# Changing a minibinder, side chain by side chain

The starting design is a helical minibinder of 71 residues with no reliably predicted position on its target, a pectinesterase inhibitor domain-containing protein from the core genistoid legumes. All structures and binding outcomes here are computed, and none has been measured.

Target: MNSSKVSYLLPTLFMILISHSPIPASSQSLYESVCKETGQDAGLCLQLLKANPQISSAKNYRDLSKLILDLAITKGTQGQNVLLNLQKTNPSPAIRQCATNDYVGTIGSLKSAIRELPVDLQTAQYDARVAGDGPANCATAITAAKINNPTIFNINKMTSLLCKVAFLALEHVS

Starting binder: SEELDVLYTFILLDVKAALNKGEKFSEEDKEVIKKIVAYLEESKGNDEAFAALLQDEDQKENYQKLKEMLQ

Predicted starting complex, target first:
Amino acid sequence: MNSSKVSYLLPTLFMILISHSPIPASSQSLYESVCKETGQDAGLCLQLLKANPQISSAKNYRDLSKLILDLAITKGTQGQNVLLNLQKTNPSPAIRQCATNDYVGTIGSLKSAIRELPVDLQTAQYDARVAGDGPANCATAITAAKINNPTIFNINKMTSLLCKVAFLALEHVS
Amino acid sequence: SEELDVLYTFILLDVKAALNKGEKFSEEDKEVIKKIVAYLEESKGNDEAFAALLQDEDQKENYQKLKEMLQ
Repeated sequence: MNSSKVSYLLPTLFMILISHSPIPASSQSLYESVCKETGQDAGLCLQLLKANPQISSAKNYRDLSKLILDLAITKGTQGQNVLLNLQKTNPSPAIRQCATNDYVGTIGSLKSAIRELPVDLQTAQYDARVAGDGPANCATAITAAKINNPTIFNINKMTSLLCKVAFLALEHVS
Repeated sequence: SEELDVLYTFILLDVKAALNKGEKFSEEDKEVIKKIVAYLEESKGNDEAFAALLQDEDQKENYQKLKEMLQ
């Protein structure tokens, strides 16, 4: 399971392999503590973060928060690209709102949180918290438009969860 | 479960992204991908969420292309 290219190019597939392999028990990593705070989403949180060796080995919450923000931006951007493609092939006002307003706002807020982290922790925490508004607003618009698309639902779930996890990690920073 | 649905969705999005970039995989990479495909094939028969995801024609095509990378 040590192919550098597969873990780099197909990271979600790598996460599934990691979650089914014996992994050395590390007592209470920082990311495990943050995932526990998500409640019902703790299982998905653990699966997403466990496969990232930088996250799973992070030694302080400031480094952990930056890494989780980076992951949220990556997954949010990936979700936005799917929404942009759907708008090209099946145009709708709801999908356009998702791809442009909602996800632009989320990705912008997450990037702002990274920039603010070294100089204004409270503003970084605020920006990570409000970043979750994008997938929430998108989900509301998609439901109101009666669009039943499991891919959109799963994109929103991933992005919403990672915004929440980033916020929770930032709350641990001192 | 809902957790697996999210993971399966992003697996197939990763495949699409790699194929769009024209990525080539070494034989060592292909061995890792074989293990992943074997796991997903087992899930297809035992996991209603993965089977349902493959009803989406785009995701079905992405999965077929993943398998074709193995020949």

Each variant is made from, and compared with, the best design so far, called the baseline. Changes always refer to binder residues.

## F10L/I11M

F10 and I11 lie in helix 1, with no dependable contacts yet. Put simply, F10L/I11M is predicted to make this binder stick less tightly. The variant also fails to settle on the target, so contacts offer no explanation.

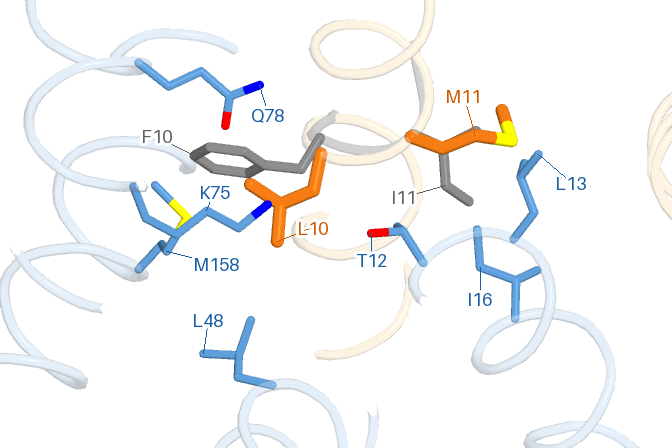
F10L/I11M near target L48, K75 and M158, with old side chains gray, new ones orange and target residues blue. Only one of the repeated predictions is pictured each time, with dashes for its possible hydrogen bonds; the text goes by what most predictions agree on, which may be fewer bonds.

## N62Q

N62, in helix 4, likewise has no established partner. The thing to know about N62Q is that it greatly strengthens the predicted interaction, and it becomes the baseline. The binder now adopts a definite position, yet Q62 has no consistent contact with the target. The longer amide may act indirectly, within the binder.

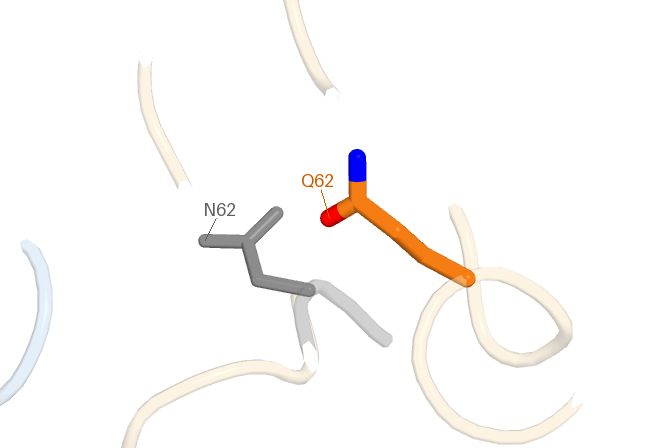
N62Q, with the old binder laid onto the new pose and no target residue close enough to draw.

## E3M/E42D/S43A

E3, in helix 1, rests against target L44, while E42 and S43 in helix 2 have no regular target partners. In this variant, the binder's predicted hold is stronger, and all three changes carry forward.

M3 meets target G43 and L44. The binder shifts, bringing its L7 against target L44 and its Y39 against target I18, while its A49 loses a backbone hydrogen bond to target T151. Methionine plausibly suits a leucine neighbor better than charged glutamate does, but its contribution is not isolated.

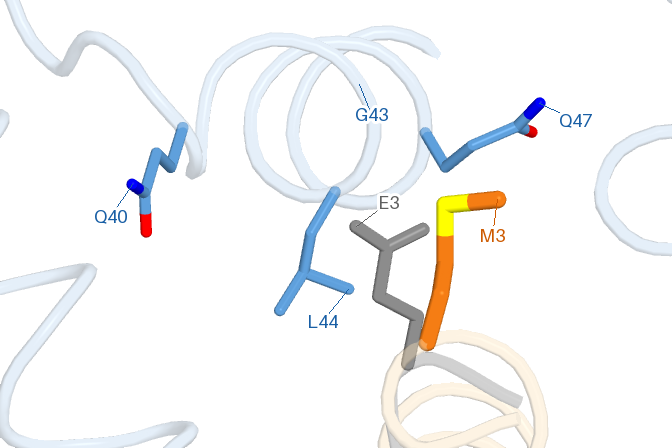
E3M beside target Q40, G43, L44 and Q47.

## L13E

L13, in helix 1, lies against target Q78 and M158. Put simply, L13E is expected to loosen binding. The binder shifts, and E13 keeps Q78 but loses M158, probably because a carboxylate is a poor partner for nonpolar methionine.

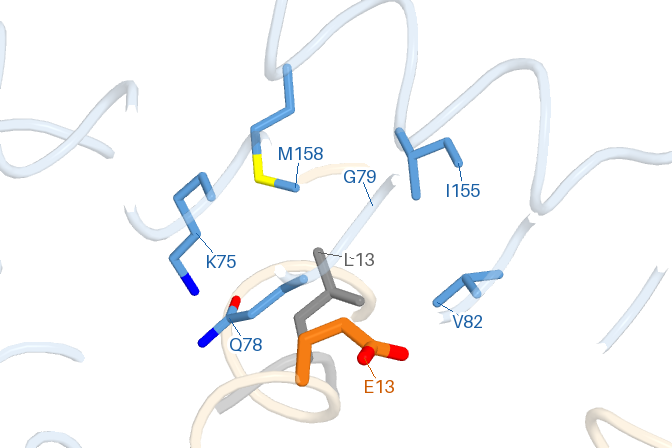
L13E near target Q78, V82 and M158.

## L7I/S26Y

L7, in helix 1, contacts target L44, Q47 and L48, and the loop residue S26 grazes target S7. L7I/S26Y greatly weakens the predicted interaction. I7 trades L48 for target M15, Y26 only brushes the target's N-terminus, and binder E2 loses its salt bridge to target K157. Isoleucine's branch near the backbone may fit poorly, though either change could be responsible.

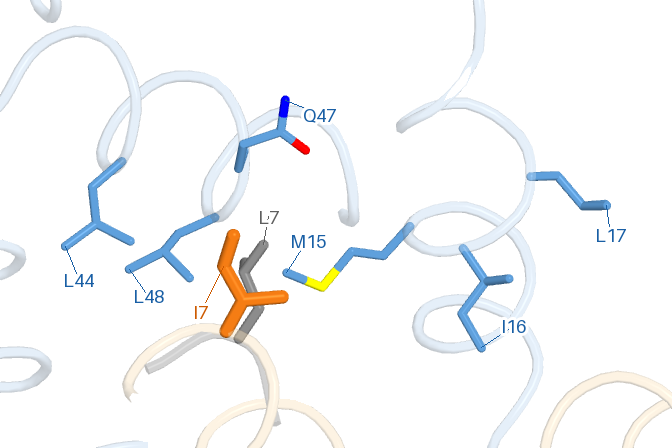
L7I among target M15, L44, Q47 and L48.

## F10V/I33A/Q59K

F10 nestles among target L13, L48, L71, K75 and M158, and its backbone hydrogen-bonds to K75. I33, in helix 2, touches target L10, and Q59, in helix 4, hydrogen-bonds to target T151. In this variant, the computed hold is far weaker, and no clear placement remains. Shrinking two hydrophobic side chains probably costs packing, although the added charge may also matter.

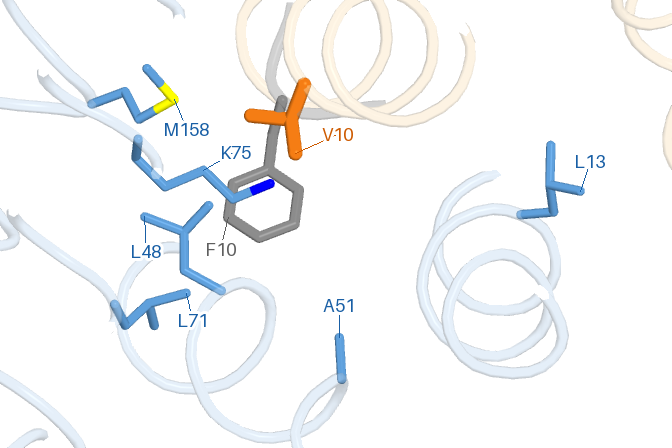
F10V near target L48, L71, K75 and M158.

## V6T/L13M/K35I

In helix 1, V6 meets target L44, K157 and M158, and L13 meets target Q78 and M158. K35, in helix 2, lies against target F14. Put simply, these changes make the modelled binder stick much less tightly. Its position becomes uncertain. Threonine's hydroxyl may be unwelcome in valine's largely nonpolar surroundings, but the three effects cannot be separated.

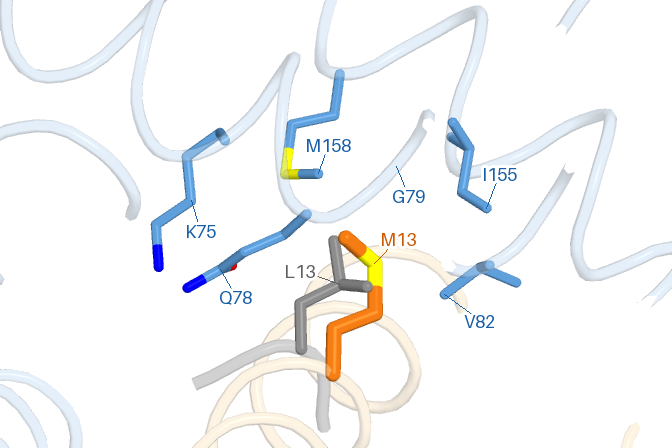
L13M near target Q78, V82 and M158.

## G22W

G22, at the end of helix 1, has no lasting target contact. The thing to know about G22W is that it sharply weakens the predicted interaction. The binder no longer docks convincingly, and no contact of G22 explains why.

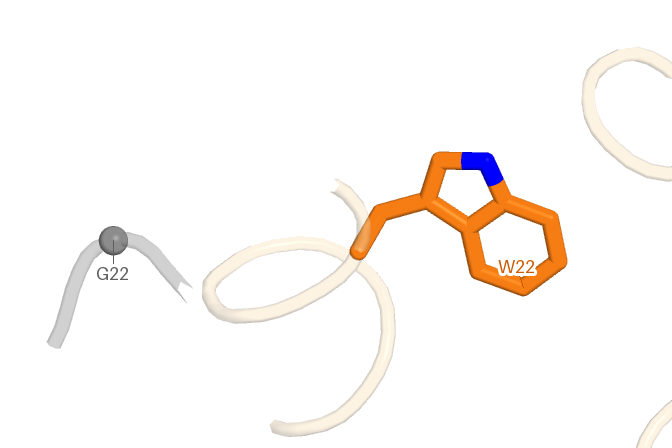
G22W, with the variant laid onto the earlier pose and no target residue close enough to draw.

## E27P

E27 begins helix 2 and does not consistently reach the target. In the E27P variant, the predicted hold is about the same, and the baseline stays. P27 also remains out of contact. Proline is often tolerated at the start of a helix, which may explain the result.

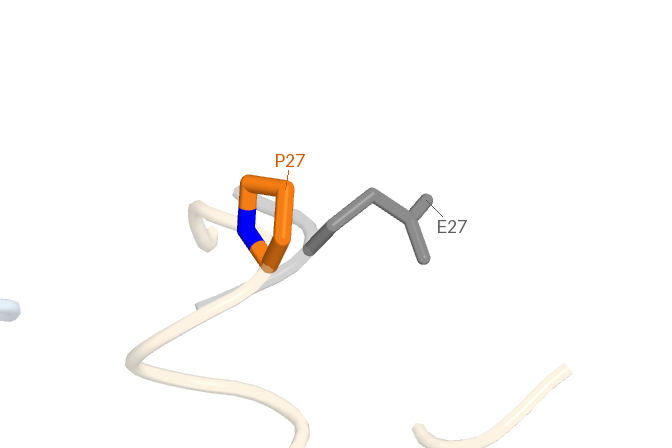
E27P, with no target residue close enough to draw.

## E2L/Q59A

E2, in helix 1, forms a salt bridge with target K157, and Q59 hydrogen-bonds to target T151. Put simply, E2L/Q59A is predicted to make binding much looser. The model cannot place this variant reliably. Neither replacement can make its predecessor's polar bond, so losing the charge pair is one possible cause.

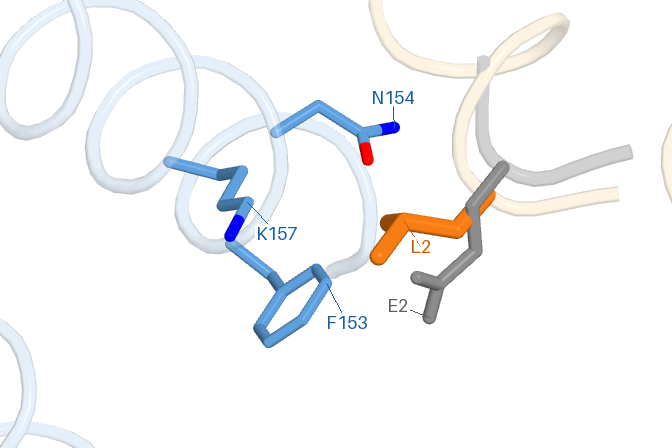
E2L beside target F153, N154 and K157.

## F10W

F10 occupies the patch formed by target L13, L48, L71, K75 and M158. F10W leaves the predicted interaction essentially alone and is not adopted. W10 exchanges target L13 for L162 and keeps the rest, including the backbone hydrogen bond to K75. The patch apparently accommodates a larger aromatic ring without rewarding it.

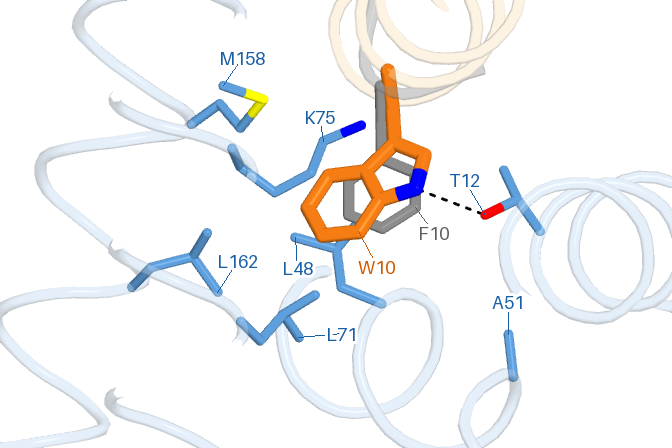
F10W among target L48, L71, K75, M158 and L162.

## L4I/L13F/A18F

All three positions are in helix 1. L4 skims target L17, L13 contacts target Q78 and M158, and A18 skims target V6. In this variant, the expected hold is far weaker, and the binder finds no settled position. Two new rings may crowd the interface, though no single change can be blamed.

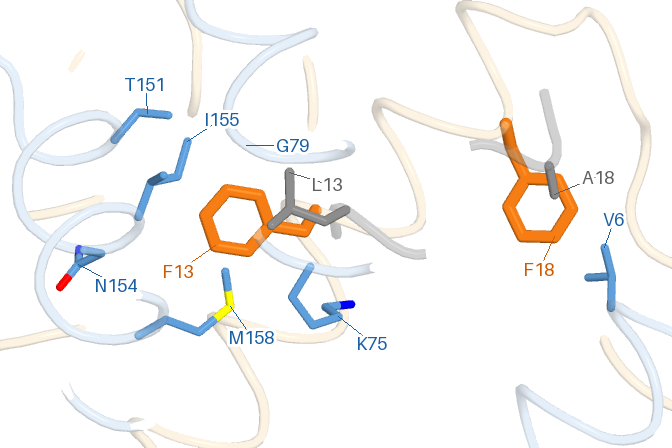
L13F/A18F, with the variant laid onto the earlier pose, near target V6, K75, I155 and M158.

## F10G/K24Q

F10 fills the patch around target L48, L71 and M158, whereas K24, ending helix 1, has no regular partner. Put simply, F10G/K24Q makes the binder stick far less tightly in the prediction.

G10 only brushes target T12, K75 and M158. The binder shifts and gains hydrogen bonds, from Q24's backbone to target K5 and from D5's backbone and T9 to target N154. These apparently cannot offset the missing ring, and glycine may also destabilize the helix.

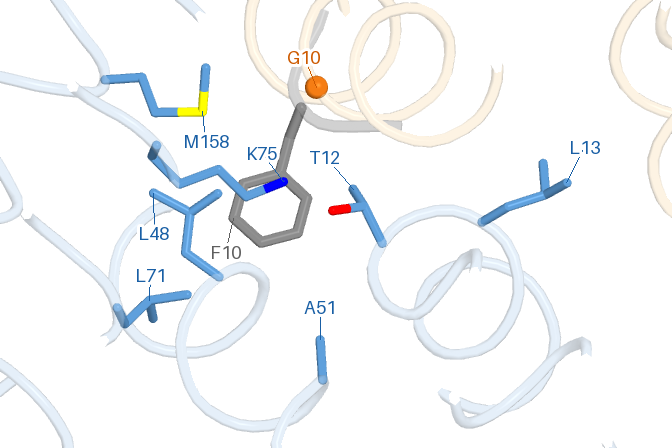
F10G near target L48, L71, K75 and M158.

## E23T/D29F/Q59R

E23, late in helix 1, grazes target K5 and V6. D29, in helix 2, touches target S7 and L10 and hydrogen-bonds to the S7 backbone, while Q59 bonds to target T151. The thing to know about this combination is that it severely weakens the computed interaction. No dependable placement survives. Phenylalanine cannot reproduce aspartate's hydrogen bond, and the binder becomes less negative, either of which might contribute.

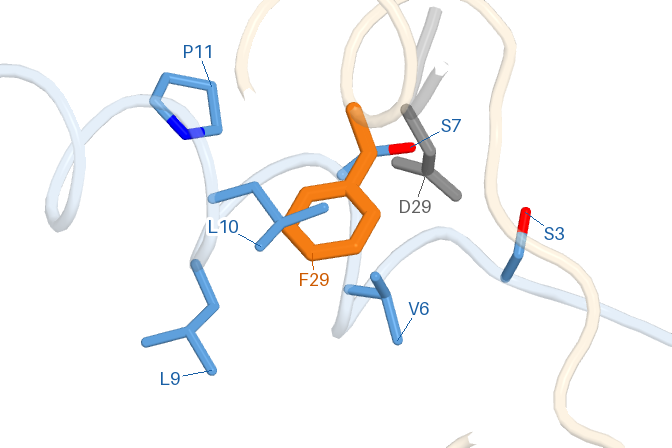
D29F, with the variant laid onto the earlier pose, near target S7, L10 and P11.

## I11L/Y39L

I11, in helix 1, meets target L13 and L17. Y39, in helix 2, lies against target L17 and I18 and hydrogen-bonds to the L17 backbone. In the I11L/Y39L variant, the predicted hold is much weaker, with the binder's position unresolved. Leucine lacks tyrosine's ring and hydroxyl and differs in shape from isoleucine, so either change could disturb the packing.

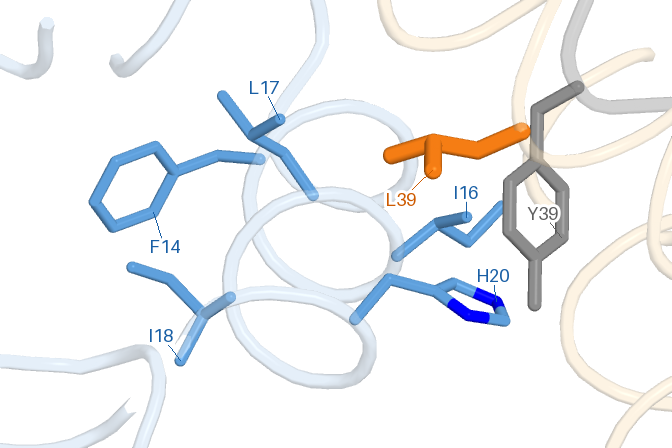
Y39L near target F14, L17 and I18.

## L13F/Y39A

L13 contacts target Q78 and M158, and Y39 contacts target L17 and I18. Put simply, L13F/Y39A is expected to loosen binding greatly.

F13 keeps Q78 and reaches target V82, T151 and I155, but leaves M158, while A39 loses its partners. As the binder shifts, its F10 loses target L48, L71 and the hydrogen bond to K75. The new ring may pry helix 1 from its seat, although removing tyrosine could also cause the shift.

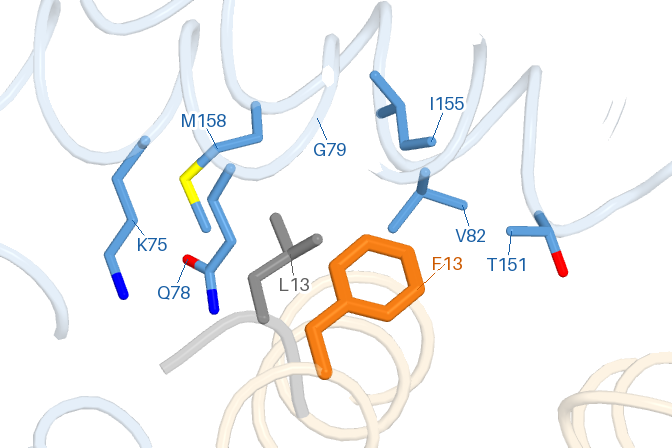
L13F among target Q78, V82, T151, I155 and M158.

## G22W/Q59F

G22 has no lasting target contact, and Q59 hydrogen-bonds to target T151. The thing to know about G22W/Q59F is that it greatly strengthens the predicted interaction, and both changes are kept.

Neither ring consistently touches the target. The binder shifts so that its V6 and T9 meet target N154 and its K67 hydrogen-bonds to the backbone of target A51, while its Y39 leaves target I18. The N154 contacts also appear in weaker variants, so they alone cannot explain the gain. Since G22W by itself fares badly, Q59F makes the difference here, perhaps through the binder's internal packing. Q59F is not tested alone.

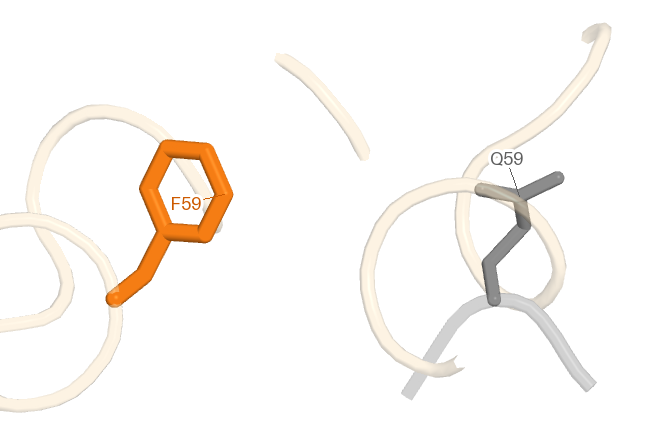
Q59F, with the old binder laid onto the new pose and no target residue close enough to draw.

## The resulting design

The best design carries E3M, G22W, E42D, S43A, Q59F and N62Q. It has a confidently modelled interface and is predicted to bind far better than the start.

Final binder: SEMLDVLYTFILLDVKAALNKWEKFSEEDKEVIKKIVAYLEDAKGNDEAFAALLQDEDFKEQYQKLKEMLQ

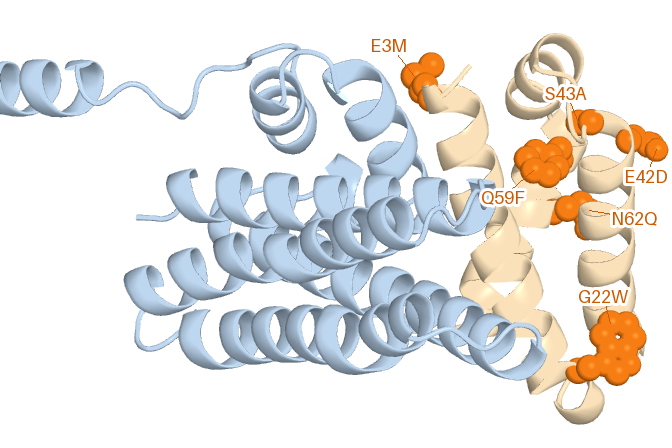
The final complex, with the target pale blue, the binder pale orange and side chains that differ from the start as orange spheres.

## What this target wants from a binder

The predictions favor one face of helix 1 laid against the target's helices, with a nonpolar center. Position 10 suits a large aromatic, phenylalanine or tryptophan, against target L48, L71, K75 and M158. Leucine at 13 and valine at 6 also cover target M158, methionine at 3 meets target G43 and L44, and leucine at 7 meets target Q47. Binder K16 and A17 extend the packing to target V82 and Q78.

Polar partners complete this face. Binder E2 pairs with target K157, D14 pairs with target K75 and hydrogen-bonds to Q78, and T9 hydrogen-bonds to target N154. From helix 4, K67 reaches the backbone of target A51.

The predictions disfavor glutamate at 13 and tryptophan at 22 without Q59F. They also warn against smaller side chains at 10 or 39, phenylalanine at 13 and losing the acid at 2, although that evidence comes from combined changes. Both large predicted gains arise from side chains with no consistent target contact, Q62 and the W22/F59 pair, so positions that may support the binder's own structure deserve attention too.